# A Helical Minibinder on a Cyclophilin-like Domain

The surface covered by this binder consists mostly of strands, with loops along their margins, and mixes nonpolar side chains with polar and charged ones. It belongs to a cyclophilin TM1367-like domain-containing protein from Thermocladium. All structures, and all judgments of how a mutation affects binding, are computed rather than measured.

Target sequence: MKLILKFKDGTMVEVKVETSSSPVTVSKLIAAAPLNSSMIRAGPEAIIPLDLGVGPETFRTFARRGEVIYIPKSKQLIIAINNVDLGDRVNPIGFLLGDPDKLRPGPITIQRGD

Starting binder, 66 residues: MKVNFSGIKTLEEFFAMFTAMFDEQDARIAAAEKRSKAEAERERRELEEITRQFEEEYDRRFRRAA

Co-folded model of the target and the binder:
Amino acid sequence: MKLILKFKDGTMVEVKVETSSSPVTVSKLIAAAPLNSSMIRAGPEAIIPLDLGVGPETFRTFARRGEVIYIPKSKQLIIAINNVDLGDRVNPIGFLLGDPDKLRPGPITIQRGD
Amino acid sequence: MKVNFSGIKTLEEFFAMFTAMFDEQDARIAAAEKRSKAEAERERRELEEITRQFEEEYDRRFRRAA
Repeated sequence: MKLILKFKDGTMVEVKVETSSSPVTVSKLIAAAPLNSSMIRAGPEAIIPLDLGVGPETFRTFARRGEVIYIPKSKQLIIAINNVDLGDRVNPIGFLLGDPDKLRPGPITIQRGD
Repeated sequence: MKVNFSGIKTLEEFFAMFTAMFDEQDARIAAAEKRSKAEAERERRELEEITRQFEEEYDRRFRRAA
């Protein structure tokens, strides 16, 4: 299962979705697509505001470069540009297929990739 | 240009303003491209500056404490 992040300039990156860690969060995200949001880069994170209405599903508290993770407490989907300690329980979604350095700030669309 | 953040209190408001300003500046770039490459380049640099200010402001006010 893949999701596509589409940037304002027309470029796209794909996310390989993994359902085993956070099945409820993944289900809610897929059901919400297609959706519009925006992205900003902040140090080791690309941040996308997003309220999926889910609580923590794992005991994970960190992200490795390239991982896509939902943070229930802050209502954010994030993509790790570099390894980062997130400071609270998070819900892994999957990983970016491509280079996190290609992420573009600005408006985005998240849509299903199949 | 200098972005005025004084009315922004929440992260939701922050991202809403970012999106609105980004789209407005993107439209100015498109209009400038019809006039000249130099004008379009100036408007693109302005978009980069606006984006930088939002990223810096996020780090200042909203980034989770280390």

In the starting model, the binder's first helix lies across target residues S38, I40, P49, G106, P107 and K8. The second helix meets I40 through A42, I47, Q76 and P105, and the loop that follows it reaches A42, E45 and Q76. Each trial mutates the best design so far, called the incumbent, and is compared with it.

## The two helices and the terminal loop

F18E, in the first helix, is predicted to weaken affinity for the target greatly. The original ring rests on target G106, whereas the glutamate variant cannot be placed reliably. Glycine leaves its backbone open to a flat aromatic face, and burying a carboxylate there is probably costly.

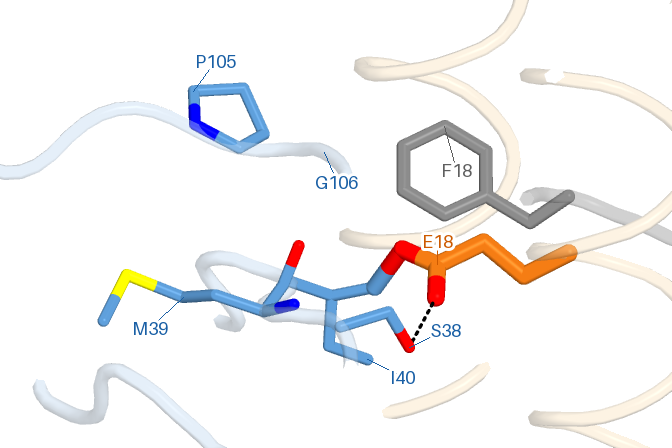
F18E near target S38, I40, P105 and G106, with the old side chain gray, the new one orange and target residues blue. Dashes in these pictures mark polar contacts in a single prediction; some don't hold up in repeat predictions, and the text doesn't count them.

In terms of computed binding, Y58F is neither a gain nor a loss. This second-helix ring still lies against target I40, A42 and I47, although its hydrogen bond to Q76 goes, as does the salt bridge from binder D26 to target K8. The hydroxyl appears dispensable, but the incumbent stays.

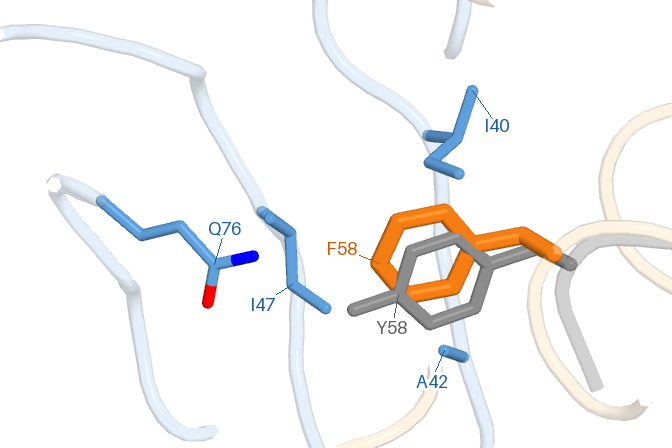
Y58F among target I40, A42, I47 and Q76.

The R63Q variant's engagement with the target is expected to remain steady. The loop arginine touches target A42 and hydrogen-bonds to its backbone. Glutamine finds no lasting partner, while binder R64 gains contact with target L86. R63 thus seems to contribute little, and the mutation is not adopted.

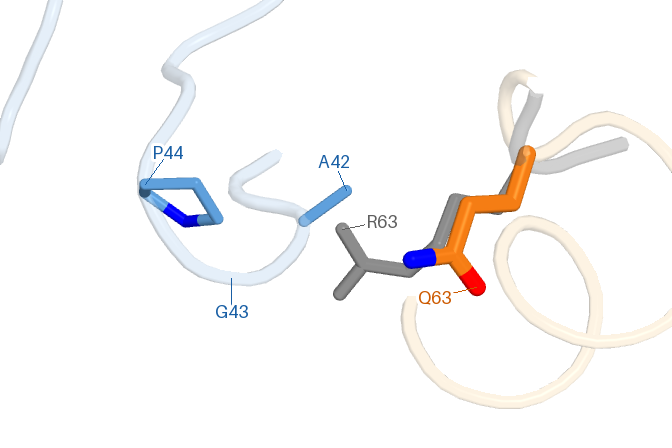
R63Q beside target A42, G43 and P44.

F15Y lowers predicted affinity. In the first helix, F15 sits against target I40 and P49, and with tyrosine the binder's position becomes uncertain. A hydroxyl may be hard to accommodate against these nonpolar residues.

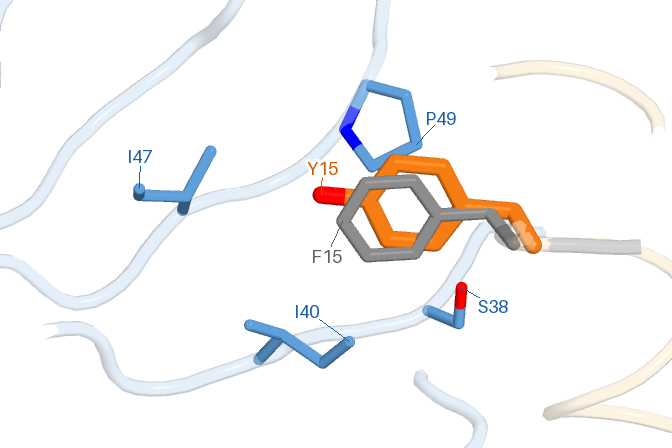
F15Y with target S38, I40, I47 and P49.

For modelled binding, F15L is a large step backward from the incumbent. Again no dependable arrangement emerges. Leucine is hydrophobic but smaller and branched, which suggests that target I40 and P49 need the breadth of a ring.

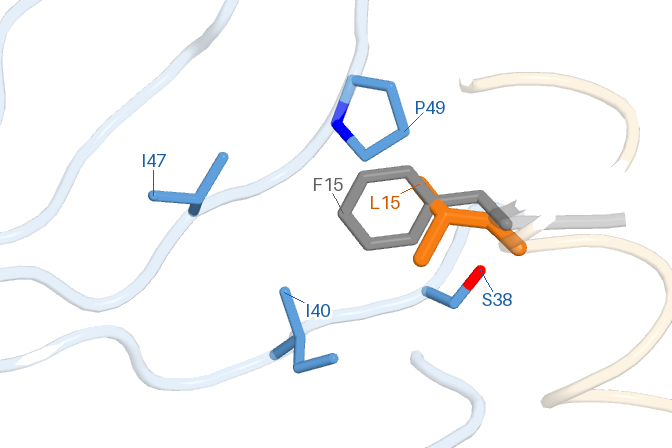
F15L with target S38, I40, I47 and P49.

## The first helix near target K8

The D23N variant is predicted to engage the target more strongly, and it becomes the incumbent. A salt bridge to target K8 turns into a neutral hydrogen bond, and binder F14 eases away from target I40. Since binder D26 already pairs with K8, a further carboxylate may cost more to desolvate than it returns.

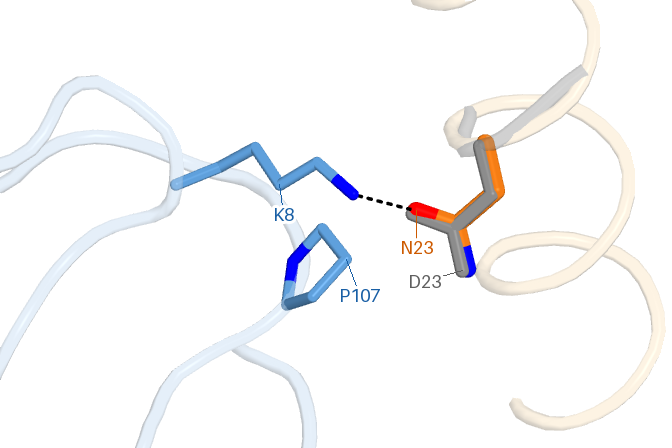
D23N beside target K8 and P107.

F22I weakens computed affinity. Phenylalanine spans target K8, G106 and P107, whereas isoleucine meets S38 and P107. New contacts form elsewhere, but the losses include binder F18's contact with G106 and N23's bond to K8. A short, branched side chain apparently seats this stretch of helix less well.

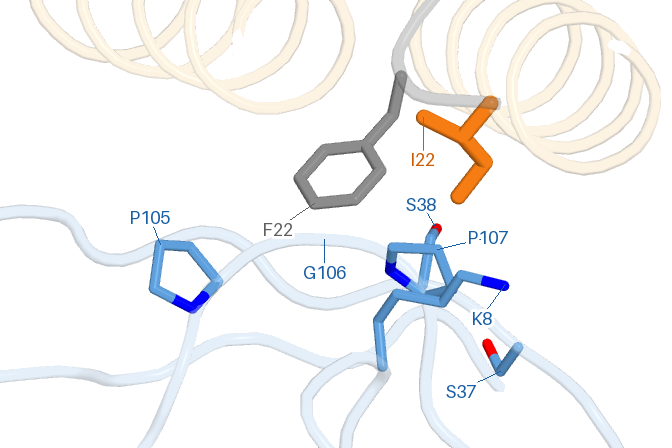
F22I near target K8, S38, G106 and P107.

In predicted binding, F22Y is level with the incumbent and is not retained. The ring keeps target G106 and P107, but both it and binder D26 cease to rest against K8, while binder E55 gains target P105. Preserving aromatic cover over the glycine and proline may be sufficient.

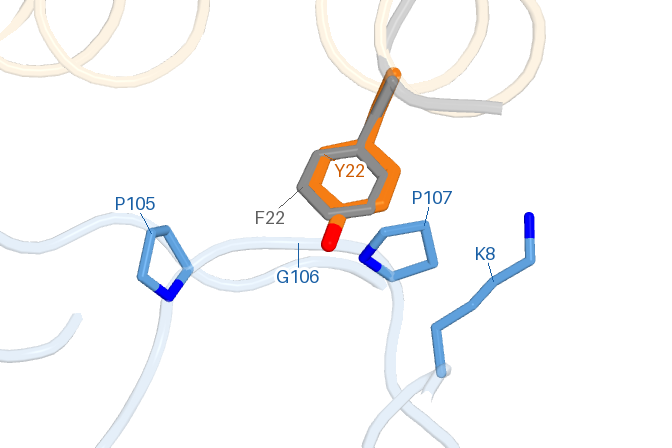
F22Y near target K8, P105, G106 and P107.

The F14L/F22V/N23M variant's engagement is expected to fade sharply. In the incumbent, F14 grazes target I40, F22 covers K8, G106 and P107, and N23 bonds to K8. The variant has no trustworthy placement. Losing the ring at 22 and the amide at 23 could both matter, but the effects cannot be separated.

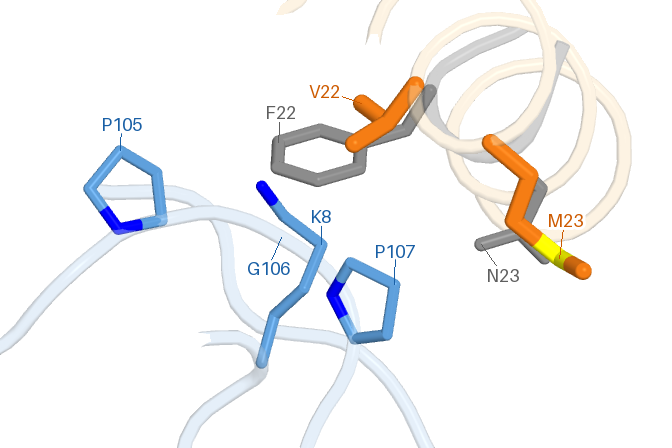
F22V and N23M with target K8, P105, G106 and P107.

## Around target Q76 and the I40 strand

R64M reduces predicted affinity. The loop arginine forms a salt bridge with target E45 and a hydrogen bond with Q76, while methionine makes no persistent contact. A long side chain without charge or hydrogen-bond donors seems ill suited to this polar patch.

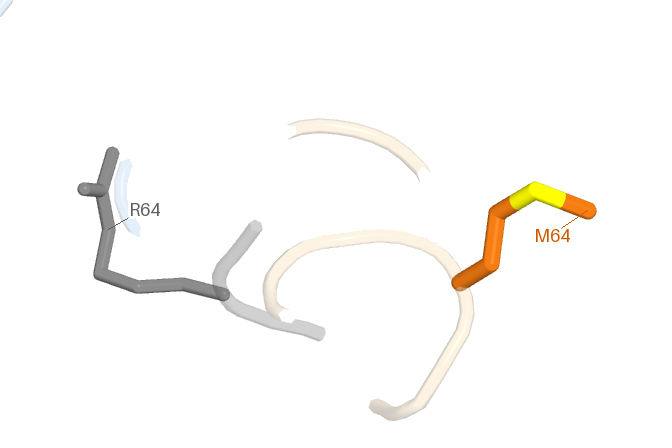
R64M, with the old binder laid onto the new pose and no target residue near enough to draw.

In terms of computed binding, F15Y, now tried alongside N23, is a large step backward. Both rings contact target S38, I40 and P49. Binder F14 regains I40, and R63 loses its bond to target A42. These shifts hardly explain so large a decline, though burial of an unpaired hydroxyl might.

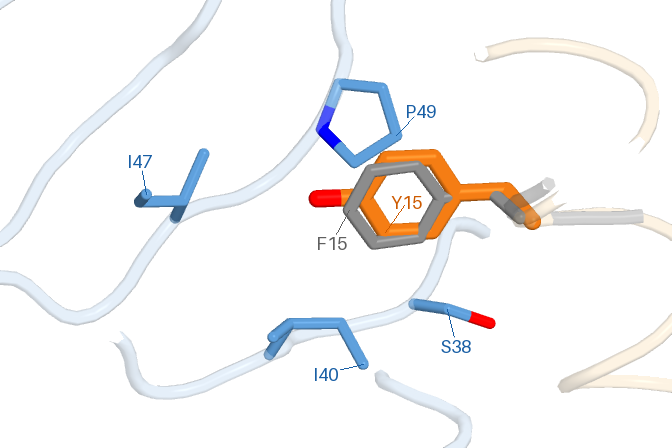
F15Y against target S38, I40, I47 and P49.

The L11M variant's modelled engagement intensifies, and the mutation is carried forward with D23N. Either side chain at this first-helix position only brushes target Q76. Binder R64 adds a hydrogen bond to target S74 and contact with L86, while R63 releases the backbone of target A42. The benefit may be indirect, since local contacts do not account for it.

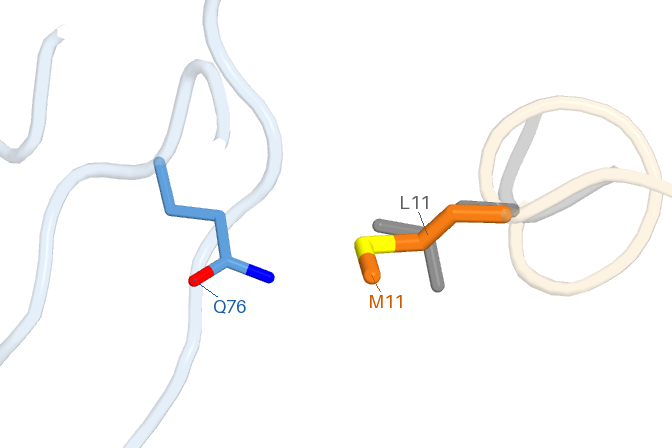
L11M beside target Q76.

E48D/E55Q/D59S, all in the second helix, leaves predicted affinity about as it is and is set aside. Position 48 has no stable target partner in either form. Q55 gives up the salt bridge to target R41, keeps the bond to its backbone and the packing against I40 and R41, and adds P105. S59 remains marginal near target A42. Gains and losses may cancel.

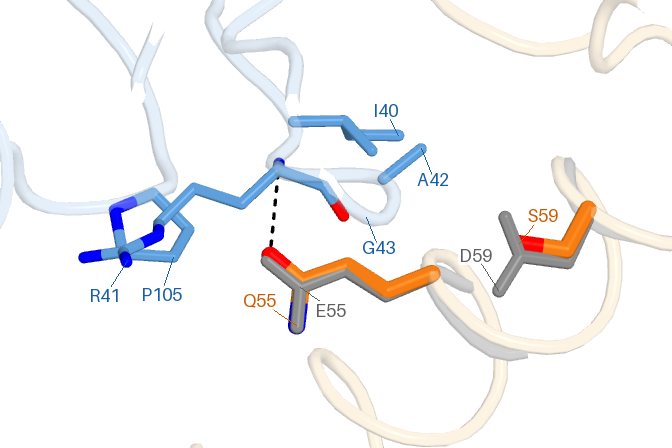
E55Q and D59S with target I40, R41, A42, G43 and P105.

For computed binding, D59N neither improves on the incumbent nor falls behind it. Aspartate skims target A42 and G43, and asparagine settles more closely against A42. The added contact seems worth little, and aspartate stays.

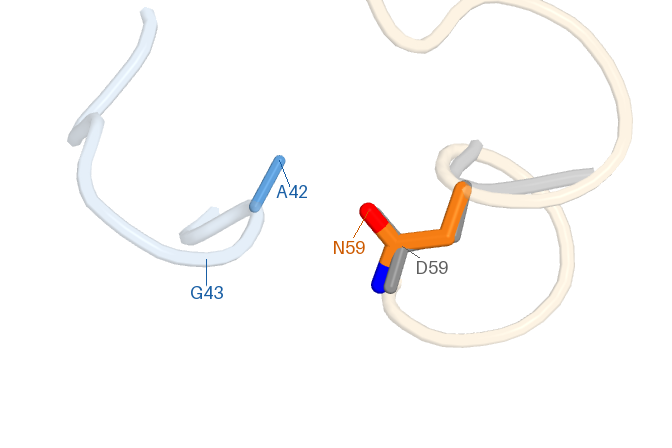
D59N beside target A42 and G43.

## The center and rim of the interface

The R64Y variant's engagement is predicted to fade. Arginine pairs with target E45, hydrogen-bonds to S74 and Q76, and lies against L86, none of which tyrosine maintains. As with methionine, bulk apparently cannot replace a flexible, positively charged side chain.

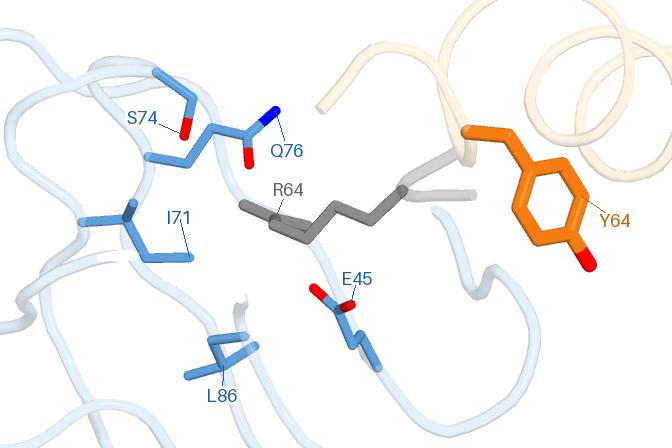
R64Y near target E45, S74, Q76 and L86.

F54L weakens modelled affinity. This second-helix ring makes only glancing contact with target I40, and leucine has no steady contact. Binder F15 and E55 gain target S38 and P105 respectively, while R64 loses its bond to S74. The contacts offer no clear explanation; F54 may help support the binder's own fold.

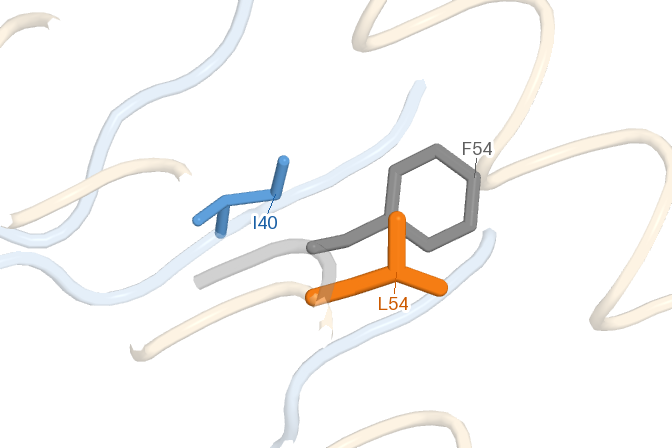
F54L beside target I40.

In predicted binding, F22M falls far behind the incumbent. Methionine keeps target P107 but loses K8 and G106, and binder N23 no longer bonds to K8. The resemblance to F22I suggests that a ring here both covers the surface and helps position its neighbor.

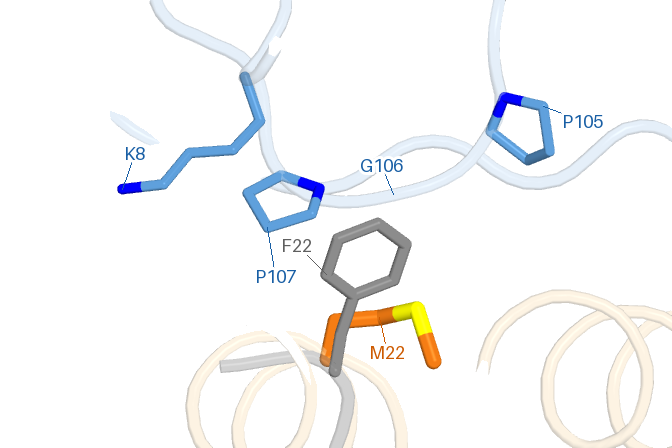
F22M near target K8, P105, G106 and P107.

The F14L/E55Q/D59S variant is expected to engage the target more tightly, and it becomes the incumbent. L14 withdraws from target I40, while neighboring F15 gains target S38, M39 and I47. Q55 again trades the salt bridge with target R41 for contact with P105, and S59 stays peripheral. The neutral result of E48D/E55Q/D59S hints that F14L contributes, perhaps by letting F15 settle, but no variant isolates it.

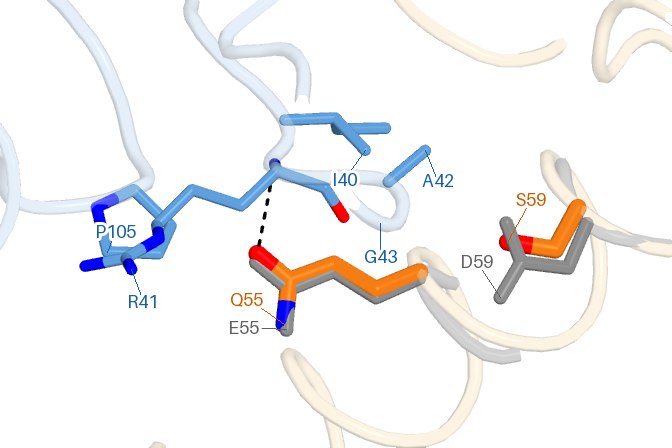
E55Q and D59S alongside target I40, R41, A42, G43 and P105.

R64K lowers computed affinity. Arginine's contacts with target E45, Q76 and L86 give way to a hydrogen bond to the L86 backbone. Binder R63 gains target A42, and D26 stops resting against K8. Positive charge alone appears insufficient, probably because arginine's broad guanidinium group can bridge E45 and Q76.

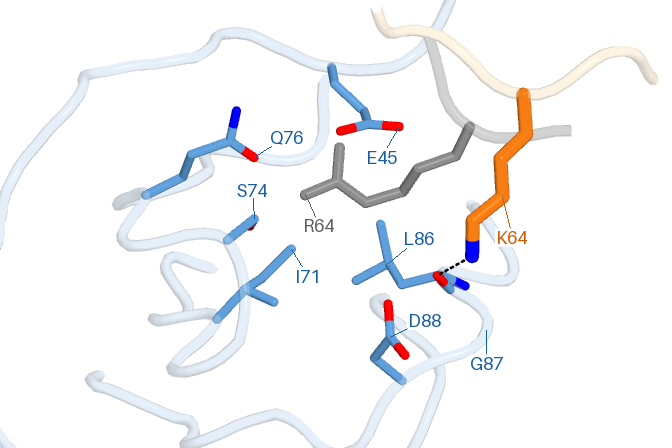
R64K near target E45, S74, Q76 and L86.

## The interface as a whole

The best design carries L11M/F14L/D23N/E55Q/D59S. It is predicted to bind far better than the starting design, and its interface is modelled with confidence.

Final sequence: MKVNFSGIKTMEELFAMFTAMFNEQDARIAAAEKRSKAEAERERRELEEITRQFQEEYSRRFRRAA

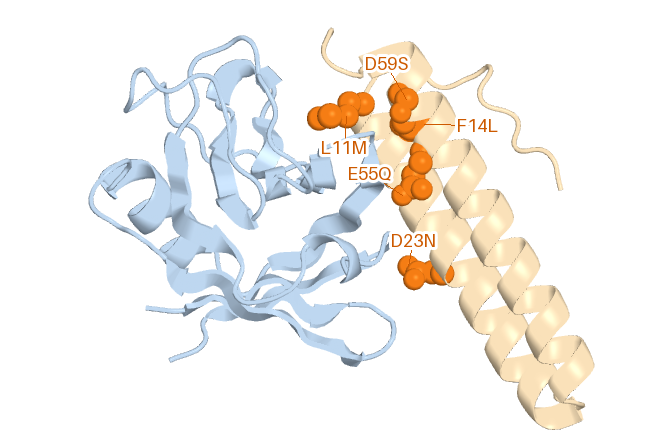
The final complex, with the target pale blue, the binder pale orange and side chains that differ from the start as orange spheres.

The predictions favor an aromatic face on the first helix: phenylalanine at 15 over target I40, I47 and P49, phenylalanine at 18 over I40, P105 and G106, and phenylalanine or tyrosine at 22 over G106 and P107. On the second helix, either ring serves at 58, and phenylalanine is preferred to leucine at 54.

Around this core, they favor asparagine at 23 facing target K8, and arginine at 64 bridging target E45 and Q76. Methionine is preferred at 11, where it rests against Q76 in the final model. Binder L14, Q55 and S59 are supported only as a group, while 59 and 63 tolerate the neutral polar residues tried. The models disfavor an acid at 18, tyrosine or leucine at 15, the nonaromatic residues tried at 22, and every tested replacement for R64, even lysine.